# Minibinder design against an archaeal dephospho-CoA kinase

The site on this archaeal dephospho-CoA kinase posed a problem of fitting a largely nonpolar surface. Its leucines, methionines, valine and phenylalanine offered hydrocarbon to cover, but there were few polar side chains to orient a partner. All structures and binding effects described here came from computational predictions, and none were measured.

Target sequence: MKLVIGLSGRMGAGKGTVADFLIREYGAQCRRYSDILSDLLRRLHLPVERRSLQMMGATLREVFGEDVLVQAMEGDLREAEADVVIVDGVRYPNEVRMLRGFEEGILFFVDAPAKVRFERIRKRGEKGEAEITFEEFLQAERRETERHLDEIREMADYRLDNSGSFEDLYRQVREALKEHGL

Starting binder, 91 residues: MSASSAERAREILDRIRSTWSDGFTDPSPLRDAYRLAQDLAAAGDEDGLESFLEDLYDAVKPTGNQIPEFVVLLIFAQAGRGDLYDRLRRR

Folding the sequences together gives this model.
Amino acid sequence: MKLVIGLSGRMGAGKGTVADFLIREYGAQCRRYSDILSDLLRRLHLPVERRSLQMMGATLREVFGEDVLVQAMEGDLREAEADVVIVDGVRYPNEVRMLRGFEEGILFFVDAPAKVRFERIRKRGEKGEAEITFEEFLQAERRETERHLDEIREMADYRLDNSGSFEDLYRQVREALKEHGL
Amino acid sequence: MSASSAERAREILDRIRSTWSDGFTDPSPLRDAYRLAQDLAAAGDEDGLESFLEDLYDAVKPTGNQIPEFVVLLIFAQAGRGDLYDRLRRR
């Protein structure tokens, strides 16, 4: 029986930590929407970069509908040959509806206090993030949150608290998977 | 092709030619092209479908942008005319 886990969470919350743990401890396979778009760009011999990924994704959704990539992801998840499969980067309600179509599909929302998440982003220094202020971080997050993340959090089967140690986070994940026979 | 569909086709093609003169920016003409191709296929209008798809190919190909070209390929395939795309590509 395949368990499909959607991972969602605010910027800097630690979705990657949960994904890495599931891969390492449960042999999970991970699927990302950016992998689908990257495959298409590589097949066309185009650079795999942010603007191209955004343009390809936006064009496909505009032309073929907002569910086109979710449907592609669903297909990839059904074809995956692992007991645990992860969808990394759930941000929209139609993705949650797709998860609900699996016999065992669950949603994790990974969270931590804004200050903790801000410090993690600054330490990583990604994309000039080491230069942003806390207020700029909150503004960026507020736009994303106002769109869908509050709704996704309320739909989650498990809200994982990553404000403490890695071991606390891993314990929460183990407990959730035990409820699904793992 | 009905007069209504012919007008839709002209409007779509005119938008591609005018909007993308400086580069691919707005994909909405391709959305409308997809819908028209599906409508023509559902109506069984094989001559109209083929005529429109040829014009669509000819309008998009000169842009040199592989993203809309790839989407046009998908529009052909979803209309059951991947064969036509292959013929146009080889001429």

In the starting model, binder loop residue F24 and helix 2 residues P27, R31 and Y34 lay along the target from M55 to F64. Binder helix 4 presented Q66, I67, F70, V71, L74 and I75 to an overlapping patch that also included target L40, L44 and L46. Each round made replacements in the best binder so far, called the reference, and was compared with it.

1. L30K/L74V replaced a helix 2 leucine that grazed target V63 and a helix 4 leucine resting on target F64. For this binder, the pair was predicted to hinder binding severely, and it was dropped. No reliable bound arrangement emerged. A charge at position 30 or a shorter side chain at 74 could have contributed, but the round did not separate them.

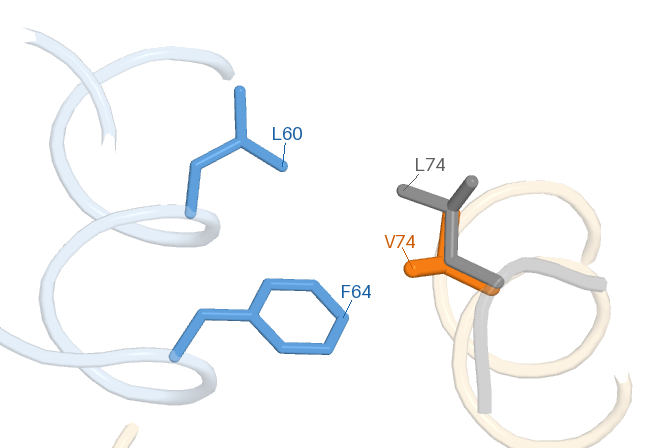
L74V near target L60 and F64, with the variant laid onto the earlier pose, the old side chain gray, the new one orange and target residues blue. Each close-up shows one of several predicted models, with close polar atoms joined by dashes; some don't hold up in repeat predictions, and the text doesn't count them.

2. L30Y put an aromatic ring in place of the leucine at the edge of target V63. Predicted binding afterward was weaker, so the reference stood. The binder could not be placed with confidence. Since L30 had made so little contact, tyrosine may have disturbed the binder's own packing beside the interface.

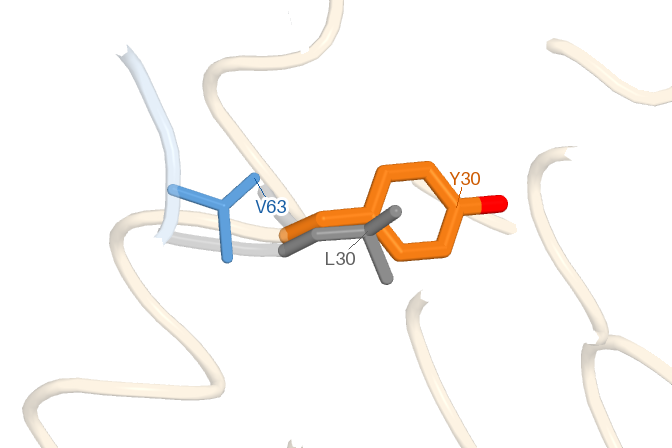
L30Y beside target V63.

3. P27Q replaced the helix 2 proline lying against target T59 and E62. The prediction was reduced binding, and proline stayed. The complex was too uncertain to assign new contacts. A longer, flexible, polar side chain may have fitted poorly where the compact ring had sat.

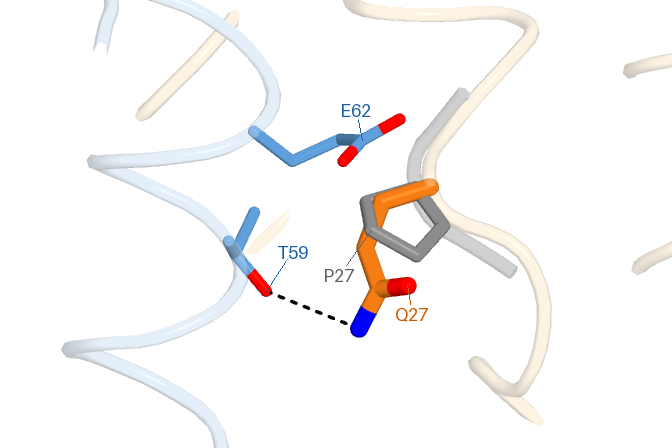
P27Q with target T59 and E62.

4. F24L/R31N changed the loop phenylalanine covering target M55 and T59, along with the arginine that lay against target E62 and V63 and formed a salt bridge with E62. The variant was predicted to bind far less strongly than the reference and was set aside. It had no dependable placement. Losing either the aromatic surface or the charge pair could have been costly.

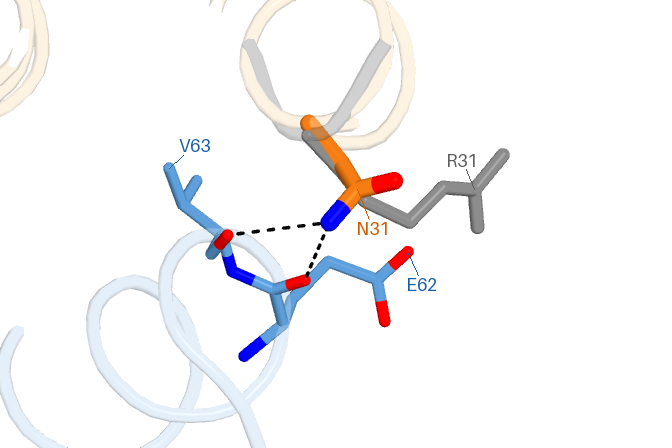
R31N with target E62 and V63.

5. F24S/V71I altered the same phenylalanine over target M55 and T59, plus the helix 4 valine seated against target T59, V63 and F64. The modelled interface was likely worse than that of the reference, and neither replacement was kept. New contacts could not be established. Serine may have left nonpolar surface uncovered, or isoleucine may have crowded the valine's space.

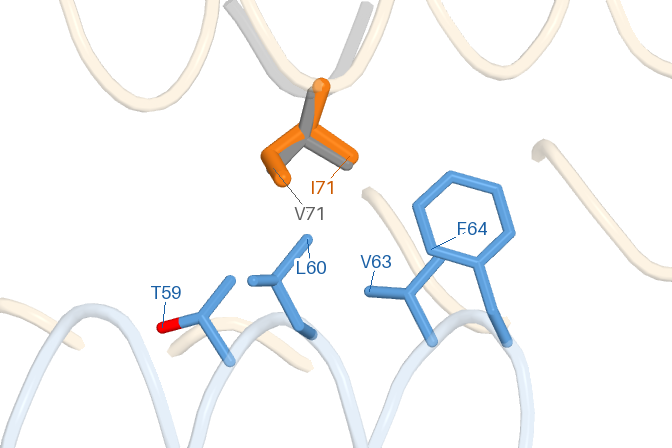
V71I among target T59, L60, V63 and F64.

6. L74F/I75E replaced two helix 4 neighbors that both touched target F64. Together they were predicted to hinder binding, leaving the reference unchanged. No convincing complex formed in the model. A carboxylate against the target's phenyl ring was a plausible liability, although the added bulk at 74 could not be excluded.

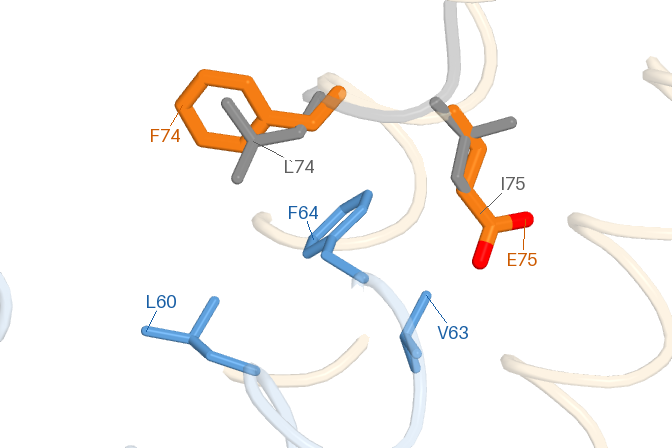
L74F/I75E near target L60, V63 and F64.

7. Y34W/I67S enlarged the helix 2 aromatic contacting target V63 and F64 and shortened the helix 4 residue contacting target M55, M56 and T59. Computed binding afterward was much weaker, and the pair was discarded. The binder's position became uncertain. Serine may have removed central hydrophobic packing, or tryptophan may not have fitted.

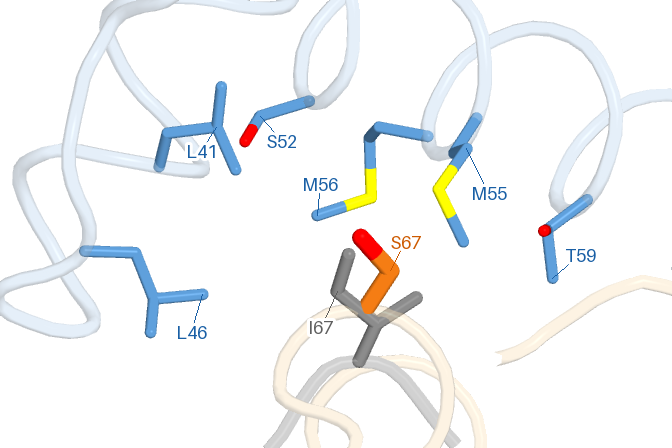
I67S with target L41, L46, S52, M55, M56 and T59.

8. L74K introduced a charge where leucine had leaned on target F64. The prediction was essentially no change in binding, and L74 was retained. Lysine still contacted F64, while binder F70 lost its contact with target M56. The lysine's methylene groups probably stood in for leucine, with the amine free to reach solvent.

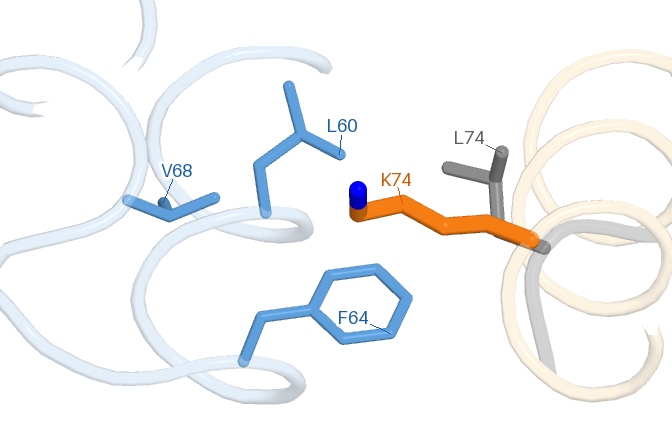
L74K near target L60, F64 and V68.

9. K61H replaced a helix 3 lysine that had no persistent contact with the target. The variant was predicted to bind more strongly and became the reference. Histidine made no persistent contact either, so the interface contacts did not explain the gain.

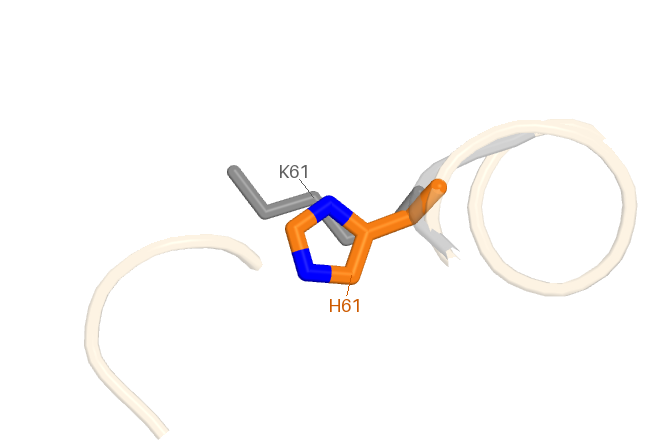
K61H, with no target residue close enough to draw.

10. S28H/F70I changed a helix 2 serine that brushed target E62 and the helix 4 phenylalanine set against target L40, L44 and M56. The predicted interface was likely far worse than that of the reference, and the pair was rejected. H28 formed a hydrogen bond to target E62, while I70 touched target L44, L46 and M56 but not L40. Losing the ring's reach may have outweighed the new bond, though neither replacement was tested alone.

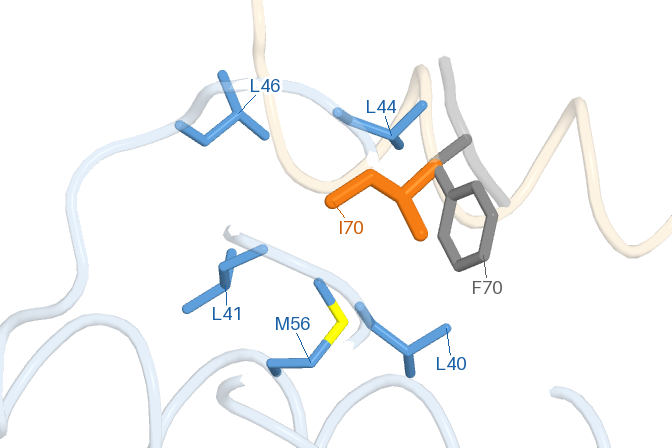
F70I among target L40, L41, L44, L46 and M56.

11. Q66L made a nonpolar residue of the helix 4 glutamine beside target L46. For this binder, the replacement was predicted to hinder binding greatly, and it was not kept. Leucine still touched L46, so no lost contact accounted for the drop. The position may have needed a polar tip at the rim of the interface.

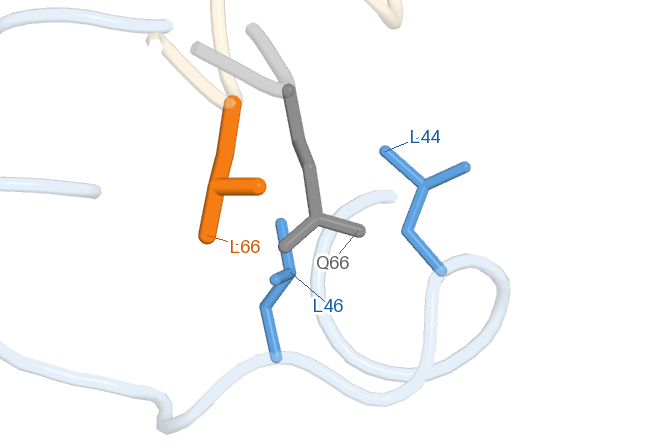
Q66L with target L44 and L46.

12. N65L/Q66K replaced a loop asparagine with no lasting target contact and the same glutamine against target L46. Predicted binding afterward was stronger, and both joined K61H in the reference. L65 made no lasting contact, K66 kept the L46 contact, and binder I67 lost its contact with target M55. Lysine's hydrocarbon stem and charged tip fitted the idea of a polar rim position, but the gain could have come from either replacement.

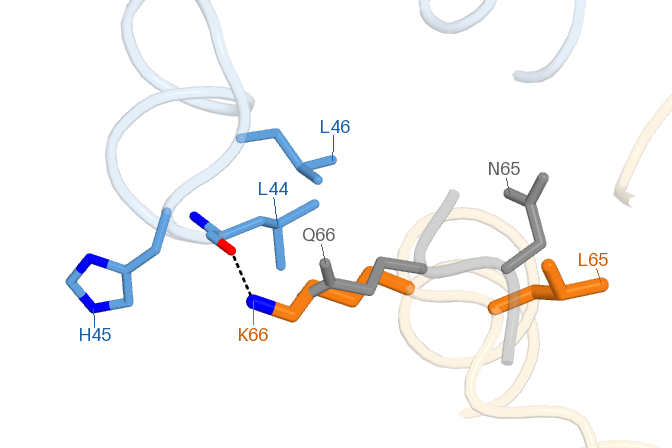
N65L/Q66K near target L44, H45 and L46.

13. L30R placed arginine at the helix 2 position that only skimmed target V63. The prediction was sharply reduced binding, and leucine remained. No trustworthy docking arrangement was found. Variants carrying lysine, tyrosine and arginine here had all fared worse, suggesting a space suited to a moderately sized nonpolar side chain.

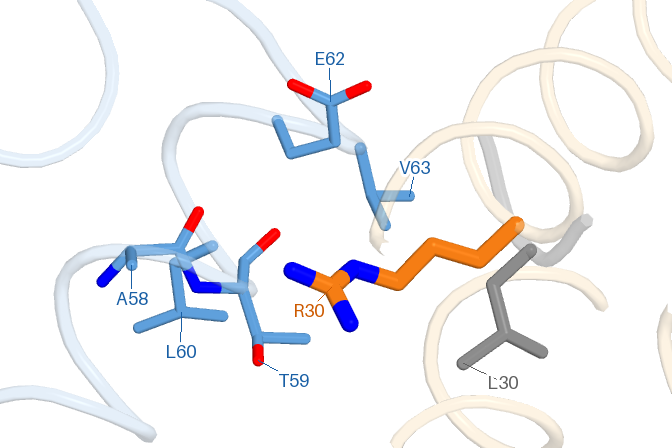
L30R laid onto the earlier pose, with target A58, T59, L60, E62 and V63.

14. P27A trimmed the proline contacting target T59 and E62. The variant was expected to bind about as strongly as the reference and was not adopted. Alanine preserved both contacts. Set beside P27Q, this suggested that compactness mattered more than the proline ring itself.

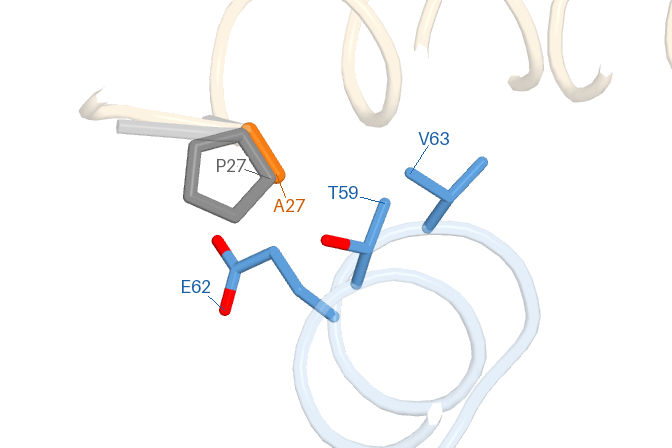
P27A with target T59, E62 and V63.

15. W20Y/L73K changed residues in helices 1 and 4, neither of which consistently touched the target. The computed interface was likely better than that of the reference, and both were carried forward. Neither new residue engaged the target steadily, leaving the gain unexplained by contacts. An effect on the binder's own packing or surface was possible.

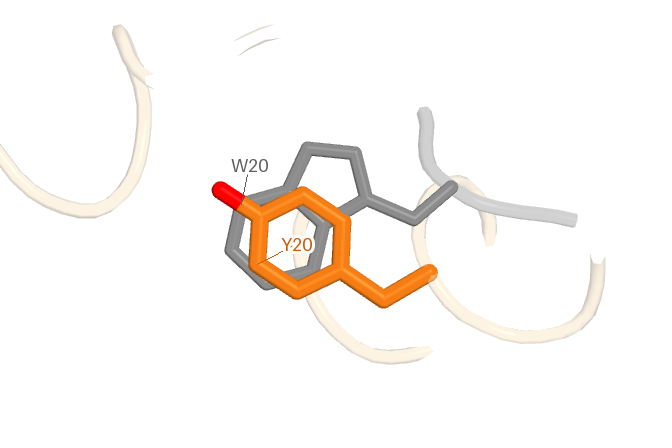
W20Y, with no target residue near enough to show.

16. P27A/G82A combined alanine in place of the proline against target T59 and E62 with replacement of a helix 5 glycine that lacked stable target contact. For this binder, the pair was predicted to hinder binding severely, and it was dropped. A27 kept target E62 but lost T59, and A82 gained no stable contact. The earlier neutrality of P27A cast suspicion on G82A, perhaps through backbone strain, but the reference had changed in between.

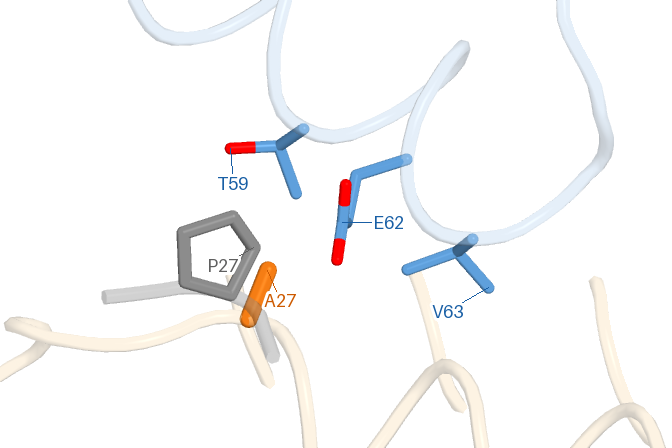
P27A beside target T59, E62 and V63.

17. R35Q removed the charge from a helix 2 residue with no regular target partner. Predicted binding afterward was about the same, and R35 stayed. Glutamine found no partner either, consistent with a position that contributed little to the interface.

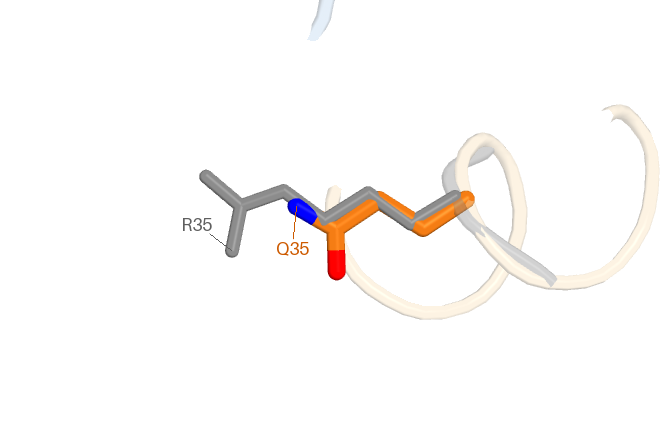
R35Q, with no target residue within drawing range.

18. F70W enlarged the helix 4 ring that by then rested on target L40 and L44. The prediction was greatly reduced binding, and phenylalanine was retained. The model gave no reliable complex. The indole may have been too bulky, which together with round 10 suggested a close fit to phenylalanine's shape.

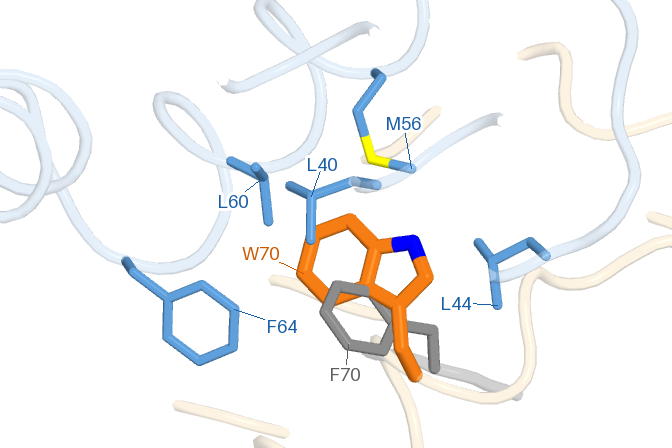
F70W laid onto the earlier pose, with target L40, L44, M56, L60 and F64.

The best design was the reference from round 15, carrying W20Y/K61H/N65L/Q66K/L73K. It was predicted to bind far better than the start, and its interface was modelled with confidence.

Final sequence: MSASSAERAREILDRIRSTYSDGFTDPSPLRDAYRLAQDLAAAGDEDGLESFLEDLYDAVHPTGLKIPEFVVKLIFAQAGRGDLYDRLRRR

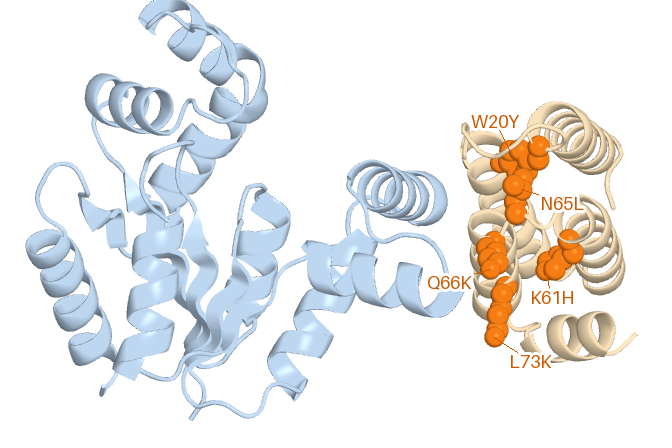
The final complex, with the target pale blue, the binder pale orange and side chains differing from the start as orange spheres.

The predictions favored a closely fitted nonpolar face on helix 4. In the final model, binder I67 met target L46, M56 and T59, binder F70 met target L40 and L44, and binder V71 met target V63 and F64. Binder L74 and I75 also lay against target F64. Aromatics flanked this face, with binder F24 over target M55 and T59 and binder Y34 over target V63 and F64. Positions 24, 31, 34, 67, 71 and 75 were changed only in pairs, so their individual needs remained inferences.

At the margins, the predictions favored long side chains with polar ends. Binder R31 paired with target E62, and binder K66 lay against target L46 while hydrogen bonding to the backbone of target L44. Binder position 27 suited a compact residue, 30 suited leucine, and 74 tolerated lysine. The models argued against charged or bulky residues at 30, glutamine at 27, leucine at 66 and departures from phenylalanine at 70. The predicted gains came with the nonpolar contact residues left in place and the replacements made at the rim or away from the target.